Q: The target is a MobA-like NTP transferase domain-containing protein from a Candidatus Bathyarchaeota archaeon, possibly just one domain of it: MDALIMAGGPGSRMGKGYEKPLIKVCGKPMVEWVVEAAVESGAVSRIIVAVTEKTRRTGEAVAKLPVEVTKTPGLGYIEDYKRAIKKLKLSEVLILPSDLPLIRGDTLRYVINCYRRSNKPALSVMVPLNVYKKLNLHPGYVFEVNGELVSPAGVNVMDGGKVDEERVEQEVLIMEEEGLAVNVNAPKELKLAERLMRKTRKF

The starting binder is a nanobody of 115 residues: QVQLQESGGGLVQPGGSLRLSCAASGSISEAKYSGWYRQPPGKQREWVATILRNGTTRYADSVKGRFAISRDNAKNTVYLQMNDLKPEDTAVYYCNAEYRRGSSWGQGTQVTVSS

The two are predicted to dock like this:
Amino acid sequence: MDALIMAGGPGSRMGKGYEKPLIKVCGKPMVEWVVEAAVESGAVSRIIVAVTEKTRRTGEAVAKLPVEVTKTPGLGYIEDYKRAIKKLKLSEVLILPSDLPLIRGDTLRYVINCYRRSNKPALSVMVPLNVYKKLNLHPGYVFEVNGELVSPAGVNVMDGGKVDEERVEQEVLIMEEEGLAVNVNAPKELKLAERLMRKTRKF
Amino acid sequence: QVQLQESGGGLVQPGGSLRLSCAASGSISEAKYSGWYRQPPGKQREWVATILRNGTTRYADSVKGRFAISRDNAKNTVYLQMNDLKPEDTAVYYCNAEYRRGSSWGQGTQVTVSS
């Protein structure tokens, strides 16, 4: 299982010239928190950080981390990870956004184990809407799964050999975890992430 | 701050082997992870191998099957056994250890694989 961390998001909501993956949460860039979670999971062999022309400084900053760096065209989250999977010929891949600084290694290990037990070529992590409501956050997309309203976390596992298939059978994994709901795009979310991180981690 | 010192670099023919050592001034077993990086001539530093506190090892795709990372906690030393060396393995090799309080880096050792 390889990890592919998508770090191509410009920080347009945070001002011009910012790279979203480098926004610091409790003194550490968000991308570094996500890399650390992948390392601490004990369940991934390669960690690849995908950057775009708009996140060149992110590529330089992560060179000191136990990661490989690849460049993607910046055509959107899904298009970019499909291109990275094909370019690098990844077989099984955990796909992560770089804007989830609260994500934990134990969470990633659990997701990988659920993927393997499902015997399906893909898995998508979903968060119930009540988690967002408790945090006073707005989810992106909303789906109904078995009568429950959920939003995708952006955490996926897939068979890289199936990236070009129009339909890929997937397991839906619903997780009530705050760390999967706090995407940091703006100062309000940053303050929330720092508050939650201080409650759960030693500094 | 824990200090790291690399040794064991040098000139070697293609197909040859080298063993790099990284001596730590403090406890290497308390690092979250430690590892090796390299900077090829004119290129950015790149990751080579990592060993976690629990002994799990990880490798970059370009070195998998040729390089082996190990650790001796009693000697506070991390090793990189490099086999089947190729000209593209030519680089300055850096040791790293990641602690709760921060990163430690060595000054580097040159490895040259001459055709």
């Amino acid at each position: 299982m390889d990890a592919l961390i998508m770090a191509g998001g410009p920080g347009s909501r945070m001002g011009k010239g910012y790279e979203k993956p480098l926004i610091k949460v409790c003194g550490k860039p968000m991308v570094e928190w996500v890399v650390e979670a992948a390392v601490e999971s004990g369940a991934v062999s390669r960690i690849i950080v995908a950057v775009t022309e708009k996140t060149r400084r992110t590529g330089e900053a992560v060179a000191k981390l136990p990661v490989e760096v690849t460049k993607t065209p910046g055509l959107g989250y899904i298009e970019d990870y499909k291109r990275a999977i094909k370019k690098l010929k990844l077989s099984e891949v955990l796909i992560l956004p770089s804007d989830l600084p609260l994500i934990r290694g134990d969470t990633l290990r659990y997701v990988i184990n659920c993927y393997r037990r499902s015997n399906k070529p893909a898995l998508s992590v979903m968060v119930p809407l009540n988690v967002y409501k408790k945090l006073n956050l707005h989810p992106g997309y909303v789906f109904e799964v078995n009568g429950e309203l959920v939003s995708p976390a952006g955490v996926n596992v897939m068979d890289g050999g199936k990236v070009d298939e129009e339909r890929v059978e997937q397991e839906v994994l619903i997780m009530e975890e705050e760390g999967l709901a706090v995407n940091v795009n703006a100062p309000k979310e940053l303050k929330l992430a720092e508050r939650l991180m201080r409650k759960t981690r030693k500094f | 701050q824990v200090q790291l010192q690399e040794s064991g670099g040098g000139l070697v023919q293609p197909g040859g082997s080298l063993r790099l050592s990284c001596a730590a001034s403090g406890s290497i077993s308390e690092a979250k992870y430690s590892g090796w990086y390299r900077q090829p001539p004119g290129k950015q530093r790149e990751w080579v191998a990592t060993i976690l506190r629990n002994g799990t090892t990880r490798y970059a795709d370009s070195v998998k099957g040729r390089f082996a990372i190990s650790r001796d906690n009693a000697k506070n030393t991390v090793y990189l056994q490099m086999n089947d060396l190729k000209p593209e393995d030519t680089a300055v090799y850096y040791c790293n250890a990641e602690y709760r309080r921060g990163s430690s880096w060595g000054q580097g050792t040159q490895v040259t694989v001459s055709s």

Where do they meet?

A: The site takes in the target's helical residues Glu32, Glu36, Val39, Glu40 and Lys64, strand residues Arg46, Ile47 and Glu68, and loop residues including Lys28, Val44, Ser45, Leu65 to Val67, Lys202 and Phe203. Numbering is sequential along each chain and follows no antibody scheme. All structures and binding effects here are computed, and none of these binders has been made or tested. Each round changes the parent, meaning the best design so far, and is compared with it.

Q: The first round puts tyrosine in place of Glu98, in the binder's CDR3. Glu98 has no steady contact with the target. What happens?

A: The variant is predicted to bind more tightly and becomes the parent. Tyr98 hydrogen-bonds to the target's Lys28 and Glu32 and rests against Glu32, although the binder's Tyr37 loses its hydrogen bond to the target's Lys64 backbone. Tyrosine probably suits this spot because it reaches farther and removes a negative charge near an acidic helix.

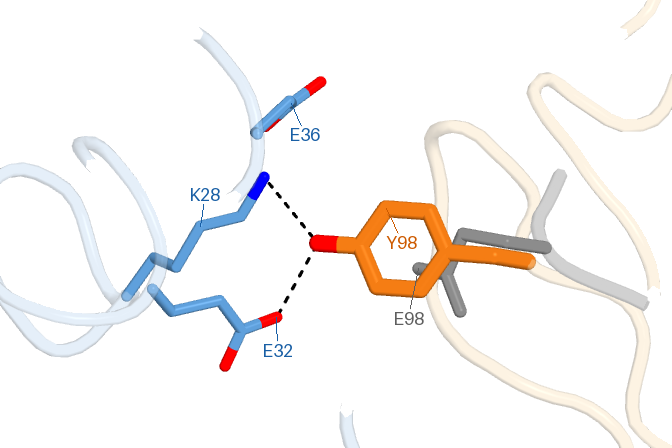
Tyrosine (orange) in place of Glu98 (gray), with the target's Lys28, Glu32 and Glu36 in blue. Throughout, dashed lines are the polar contacts of just the one model drawn; the discussion ignores those that don't recur across predictions.

Q: Also in CDR3, Arg100 only grazes the target's Lys202. What about histidine in place of Arg100?

A: Computed binding goes down, so arginine stays. His100 hydrogen-bonds to the backbone of Lys202, and the binder's Tyr37 regains its bond. The binder's Arg58 shifts from the target's Val44 toward Ser45 and Ile47. These contacts do not readily explain the decline.

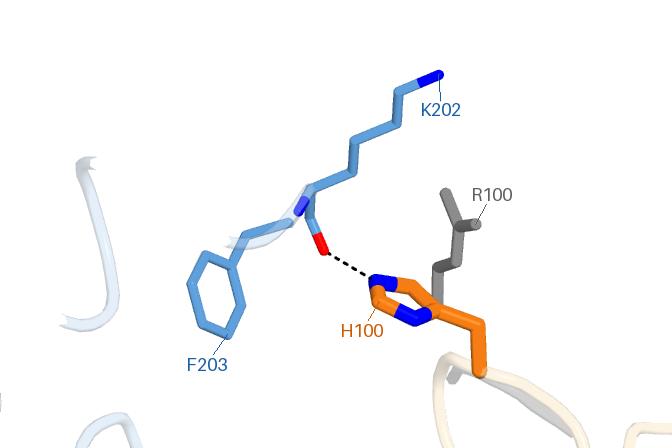
Histidine in place of Arg100, with the target's Lys202 and Phe203.

Q: In CDR2, Leu52 brushes the target's Val39. How does tyrosine in place of Leu52 fare?

A: It is expected to hurt badly and is dropped. No reliable binding arrangement emerges, so there are no new contacts to read. The ring may be too bulky for the space beside Val39.

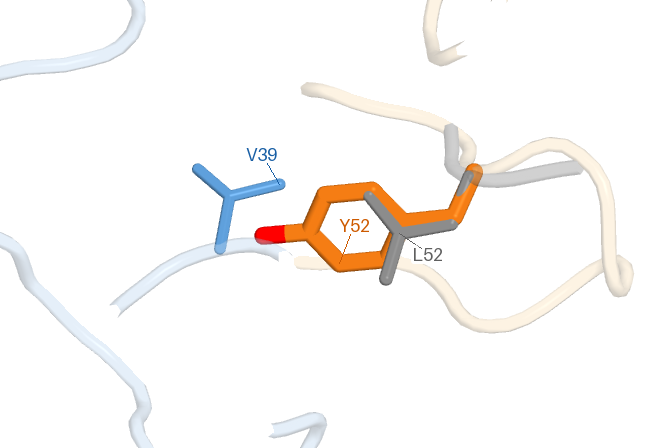
Tyrosine in place of Leu52, with the target's Val39.

Q: And phenylalanine in place of Leu52, at that same light contact with Val39?

A: The modelled interface deteriorates sharply, again without a dependable placement, and leucine remains. Since phenylalanine lacks tyrosine's hydroxyl, the ring itself is the likelier obstacle.

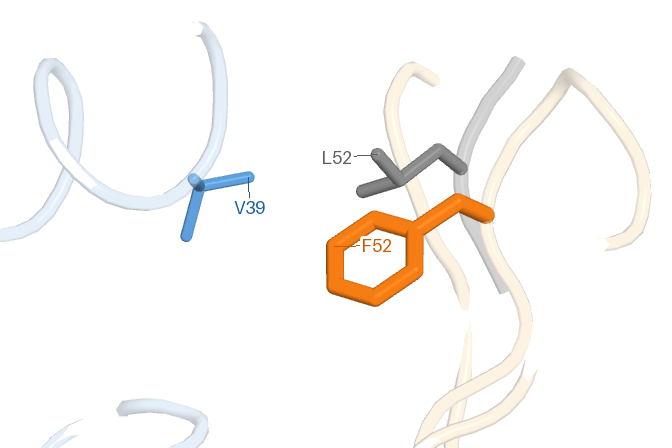
Phenylalanine in place of Leu52, with the target's Val39.

Q: The parent's Arg58, in CDR2, lies against the target's Val44 and Ser45 and hydrogen-bonds to the Val44 backbone. What does tyrosine in place of Arg58 do?

A: It is expected to reduce affinity greatly and is not kept. How this variant would sit on the target is uncertain. A broad, rigid ring may be unable to follow the target's loop as a flexible chain can.

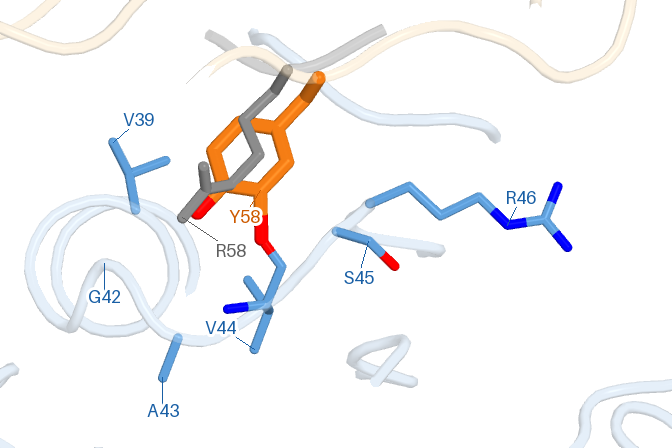
Tyrosine in place of Arg58, with the target's Val39 and Gly42 through Arg46.

Q: What about phenylalanine in place of Arg58, the residue touching Val44 and Ser45?

A: This variant is predicted to bind far more weakly, and the parent stands. Its position on the target is also unresolved. With both rings faring poorly, shape seems a more likely cause than the hydroxyl.

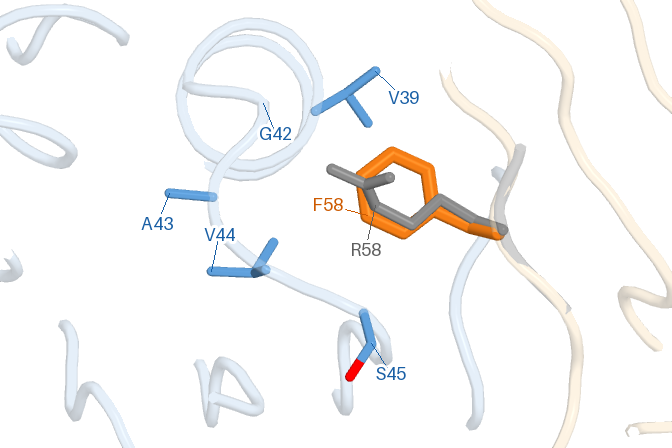
Phenylalanine in place of Arg58, laid onto the parent's pose, with the target's Val39 and Gly42 through Ser45.

Q: Next is tyrosine in place of Arg100, which skims the target's Lys202. What is the result?

A: Computed binding goes down steeply, and the change is discarded. No trustworthy complex is predicted. Arginine's faint contact gives little clue why the effect is so large.

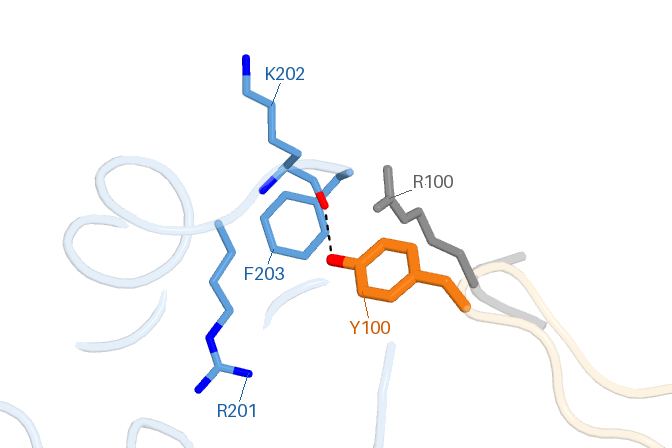
Tyrosine in place of Arg100, with the target's Arg201, Lys202 and Phe203.

Q: In the parent, Lys32 of CDR1 forms salt bridges with the target's Glu36 and Glu40. What follows from glutamate in place of Lys32?

A: The change is expected to hurt severely, so lysine stays. The binder no longer settles convincingly on the target. Reversing the charge presumably turns attraction to those glutamates into repulsion.

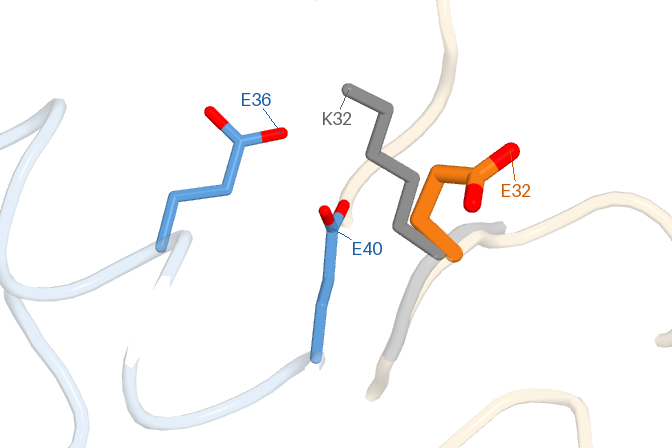
Glutamate in place of Lys32, laid onto the parent's pose, with the target's Glu36 and Glu40.

Q: How about methionine in place of Leu52, which just reaches the target's Val39?

A: Predicted binding is about the same, and the parent is retained. Met52 sits more fully against Val39, while the binder's Arg58 leaves the target's Val44 and hydrogen-bonds to the backbones of Ser45 and Pro66. A flexible chain apparently fits where rings do not, but the closer contact brings no clear benefit.

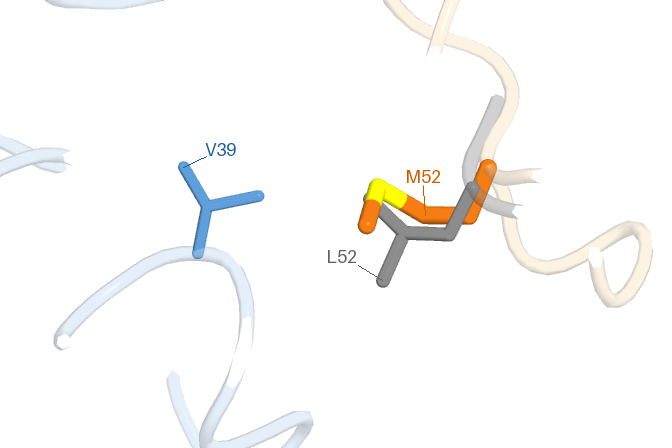
Methionine in place of Leu52, with the target's Val39.

Q: And aspartate in place of Arg100, with its slight touch on the target's Lys202?

A: Computed binding holds roughly level, so the change is not adopted. Asp100 makes no lasting contact with the target. Neither the positive charge nor the touch on Lys202 appears essential.

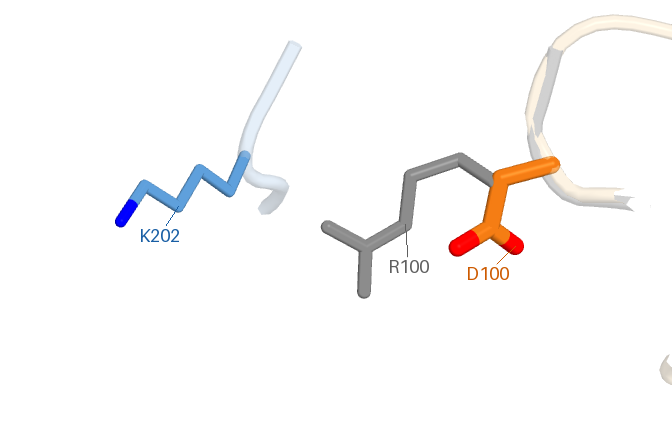
Aspartate in place of Arg100, with the target's Lys202.

Q: What does glycine in place of Arg100 do, removing the side chain that grazes Lys202?

A: The modelled interface deteriorates greatly, and Arg100 is kept. The Gly100 backbone does hydrogen-bond to the target's Lys28, so a new bond is no guarantee of a gain. Glycine may loosen the loop. Across the variants here, charged side chains of either sign fare best, perhaps because the position faces solvent, but the contacts do not settle this.

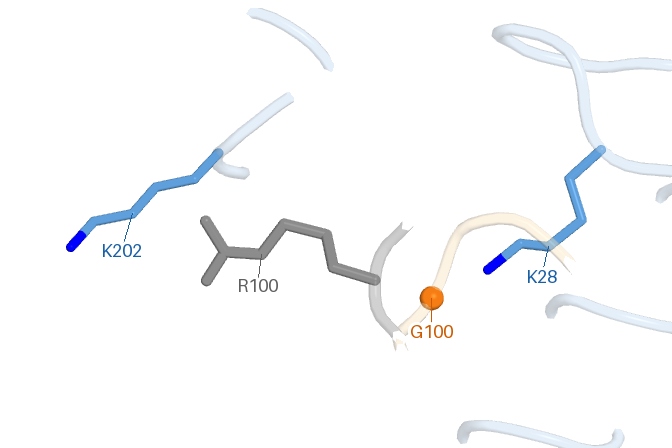
Glycine in place of Arg100, with the target's Lys28 and Lys202.

Q: Thr56, in the binder's CDR2, has no steady contact with the target. What about glycine in place of Thr56?

A: Predicted affinity is essentially unchanged, and threonine stays. Gly56 makes no regular contact either, which suggests the position lies outside the working interface.

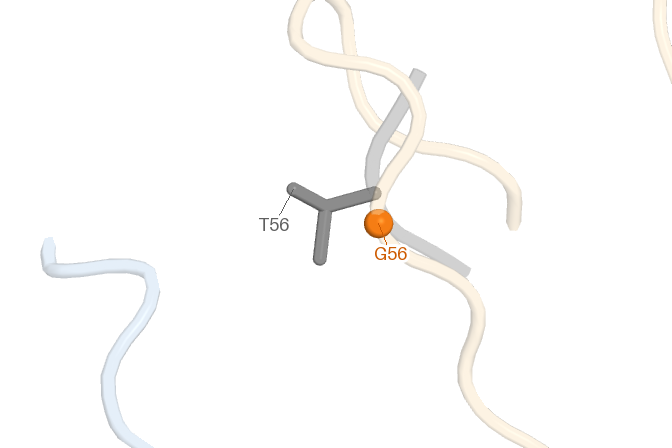
Glycine in place of Thr56, with no target residue close enough to be drawn.

Q: Now methionine in place of Arg58, which contacts the target's Val44 and Ser45 and bonds to the Val44 backbone. How does it compare?

A: It is expected to enhance affinity, and this design, with Tyr98 and Met58, becomes the parent. Met58 cannot keep that hydrogen bond, but it nestles against the target's Val44, Ser45, Ile47 and Pro66. The binder's Tyr37 recovers its bond to the target's Lys64 backbone and loses contact with Pro66. Methionine probably keeps the flexibility that the rings lack while matching this largely nonpolar patch better than arginine.

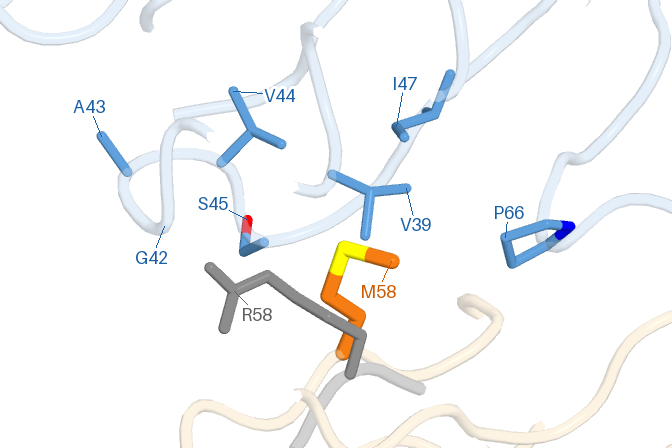
Methionine in place of Arg58, with the target's Val39, Gly42 through Ser45, Ile47 and Pro66.

Q: In CDR1, Tyr33 rests against the target's Val39 and Pro66. What happens with phenylalanine in place of Tyr33?

A: The modelled interface improves, and Phe33 is carried forward in the new parent. The ring keeps the same partners. The binder's Met58 trades the target's Pro66 for Val39 and Arg46, and Tyr98 settles against the target's Glu32, while the binder's Asp61 loses its salt bridge with Arg46. Tyrosine's hydroxyl had no hydrogen bond to the target, so removing it may spare the cost of burying a polar group among nonpolar ones.

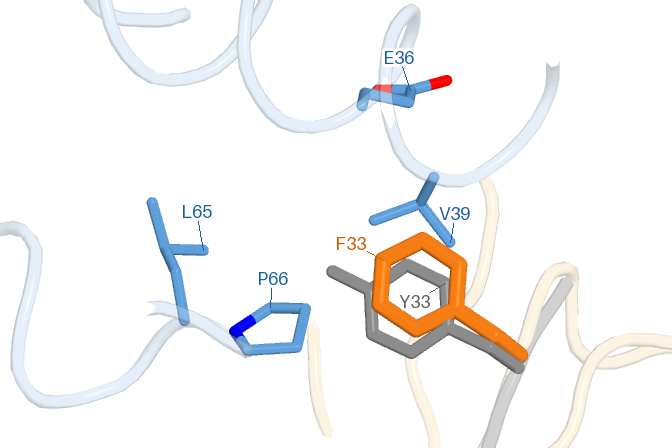
Phenylalanine in place of Tyr33, with the target's Glu36, Val39, Leu65 and Pro66.

Q: In this parent, Leu52 lies against the target's Val39. What about aspartate in place of Leu52?

A: Computed binding hardly moves, and leucine is retained. Asp52 only brushes the target's Val39 and Gly42. The binder's Thr50 picks up the target's Pro66, and Met58 moves from Val39 and Arg46 to Val44 and Pro66. Since leucine, methionine and aspartate are all tolerated, avoiding a bulky ring seems to matter more here than being hydrophobic.

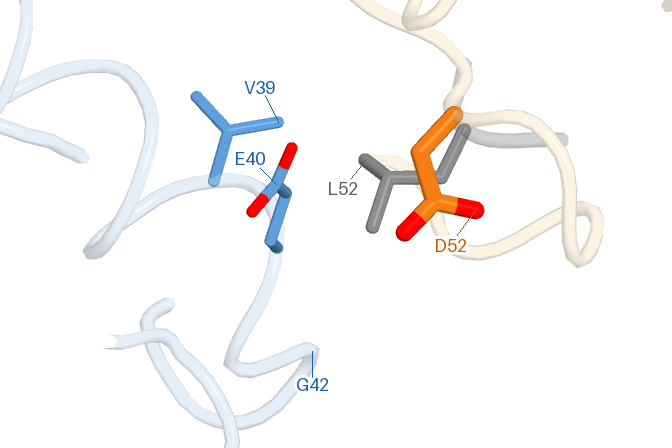
Aspartate in place of Leu52, with the target's Val39, Glu40 and Gly42.

Q: The binder's Lys32 leans on the target's Glu36 and forms salt bridges with Glu36 and Glu40. What does leucine in place of Lys32 do?

A: The variant is predicted to bind more weakly and is set aside. Leu32 scarcely reaches either glutamate. The binder's Met58 also loses the target's Val39 and Arg46, and Arg100 loses a contact that this parent makes with the target's Phe203. A neutral residue costs less than a negative one did, which fits a preference for positive charge.

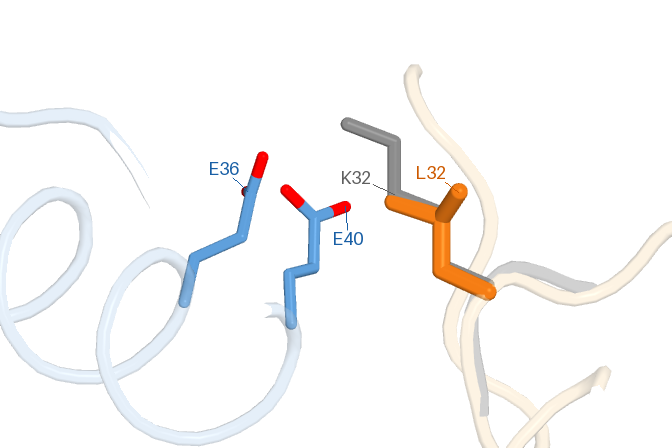
Leucine in place of Lys32, with the target's Glu36 and Glu40.

Q: Which design comes out best overall?

A: The one with tyrosine in place of Glu98, methionine in place of Arg58 and phenylalanine in place of Tyr33. It is predicted to bind far more tightly than the starting nanobody, and its interface is modelled with confidence. Its sequence is: QVQLQESGGGLVQPGGSLRLSCAASGSISEAKFSGWYRQPPGKQREWVATILRNGTTMYADSVKGRFAISRDNAKNTVYLQMNDLKPEDTAVYYCNAYYRRGSSWGQGTQVTVSS

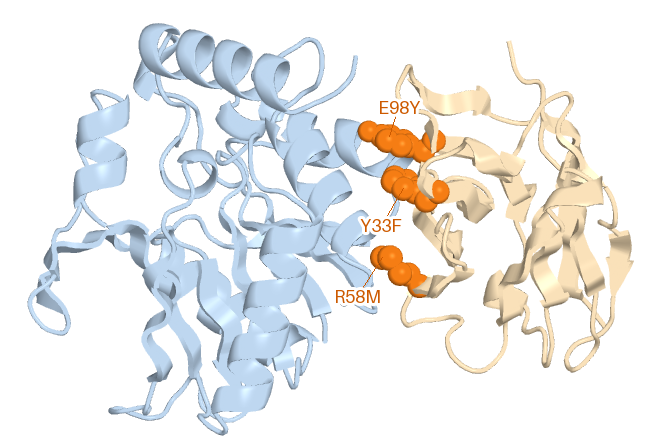
The whole final complex, with the target in pale blue, the binder in pale orange and the side chains that differ from the start as orange spheres.

Q: What does this target want from a binder?

A: The predictions favor polar partners for its acidic helix. The binder's Lys32 supplies positive charge to the target's Glu36 and Glu40, while Tyr98 hydrogen-bonds to Lys28, Glu32 and Glu36 in the final design.

The neighboring patch favors nonpolar side chains of suitable shape: the binder's Phe33 ring against the target's Val39 and Pro66, and flexible Met58 along Val39 and Ser45 to Ile47.

The binder's framework completes the interface, with Tyr37 on the target's Lys64 and Leu65, Trp105 on Lys64, Trp47 on Pro66 to Glu68, and Asp61 on Arg46 and Glu68. These positions were never varied, so their preferences are unknown.

On the binder, the predictions argue against aromatic rings at 52 and 58, against removing or reversing the charge at 32, and against histidine, tyrosine or glycine at 100, where arginine and aspartate do about equally well.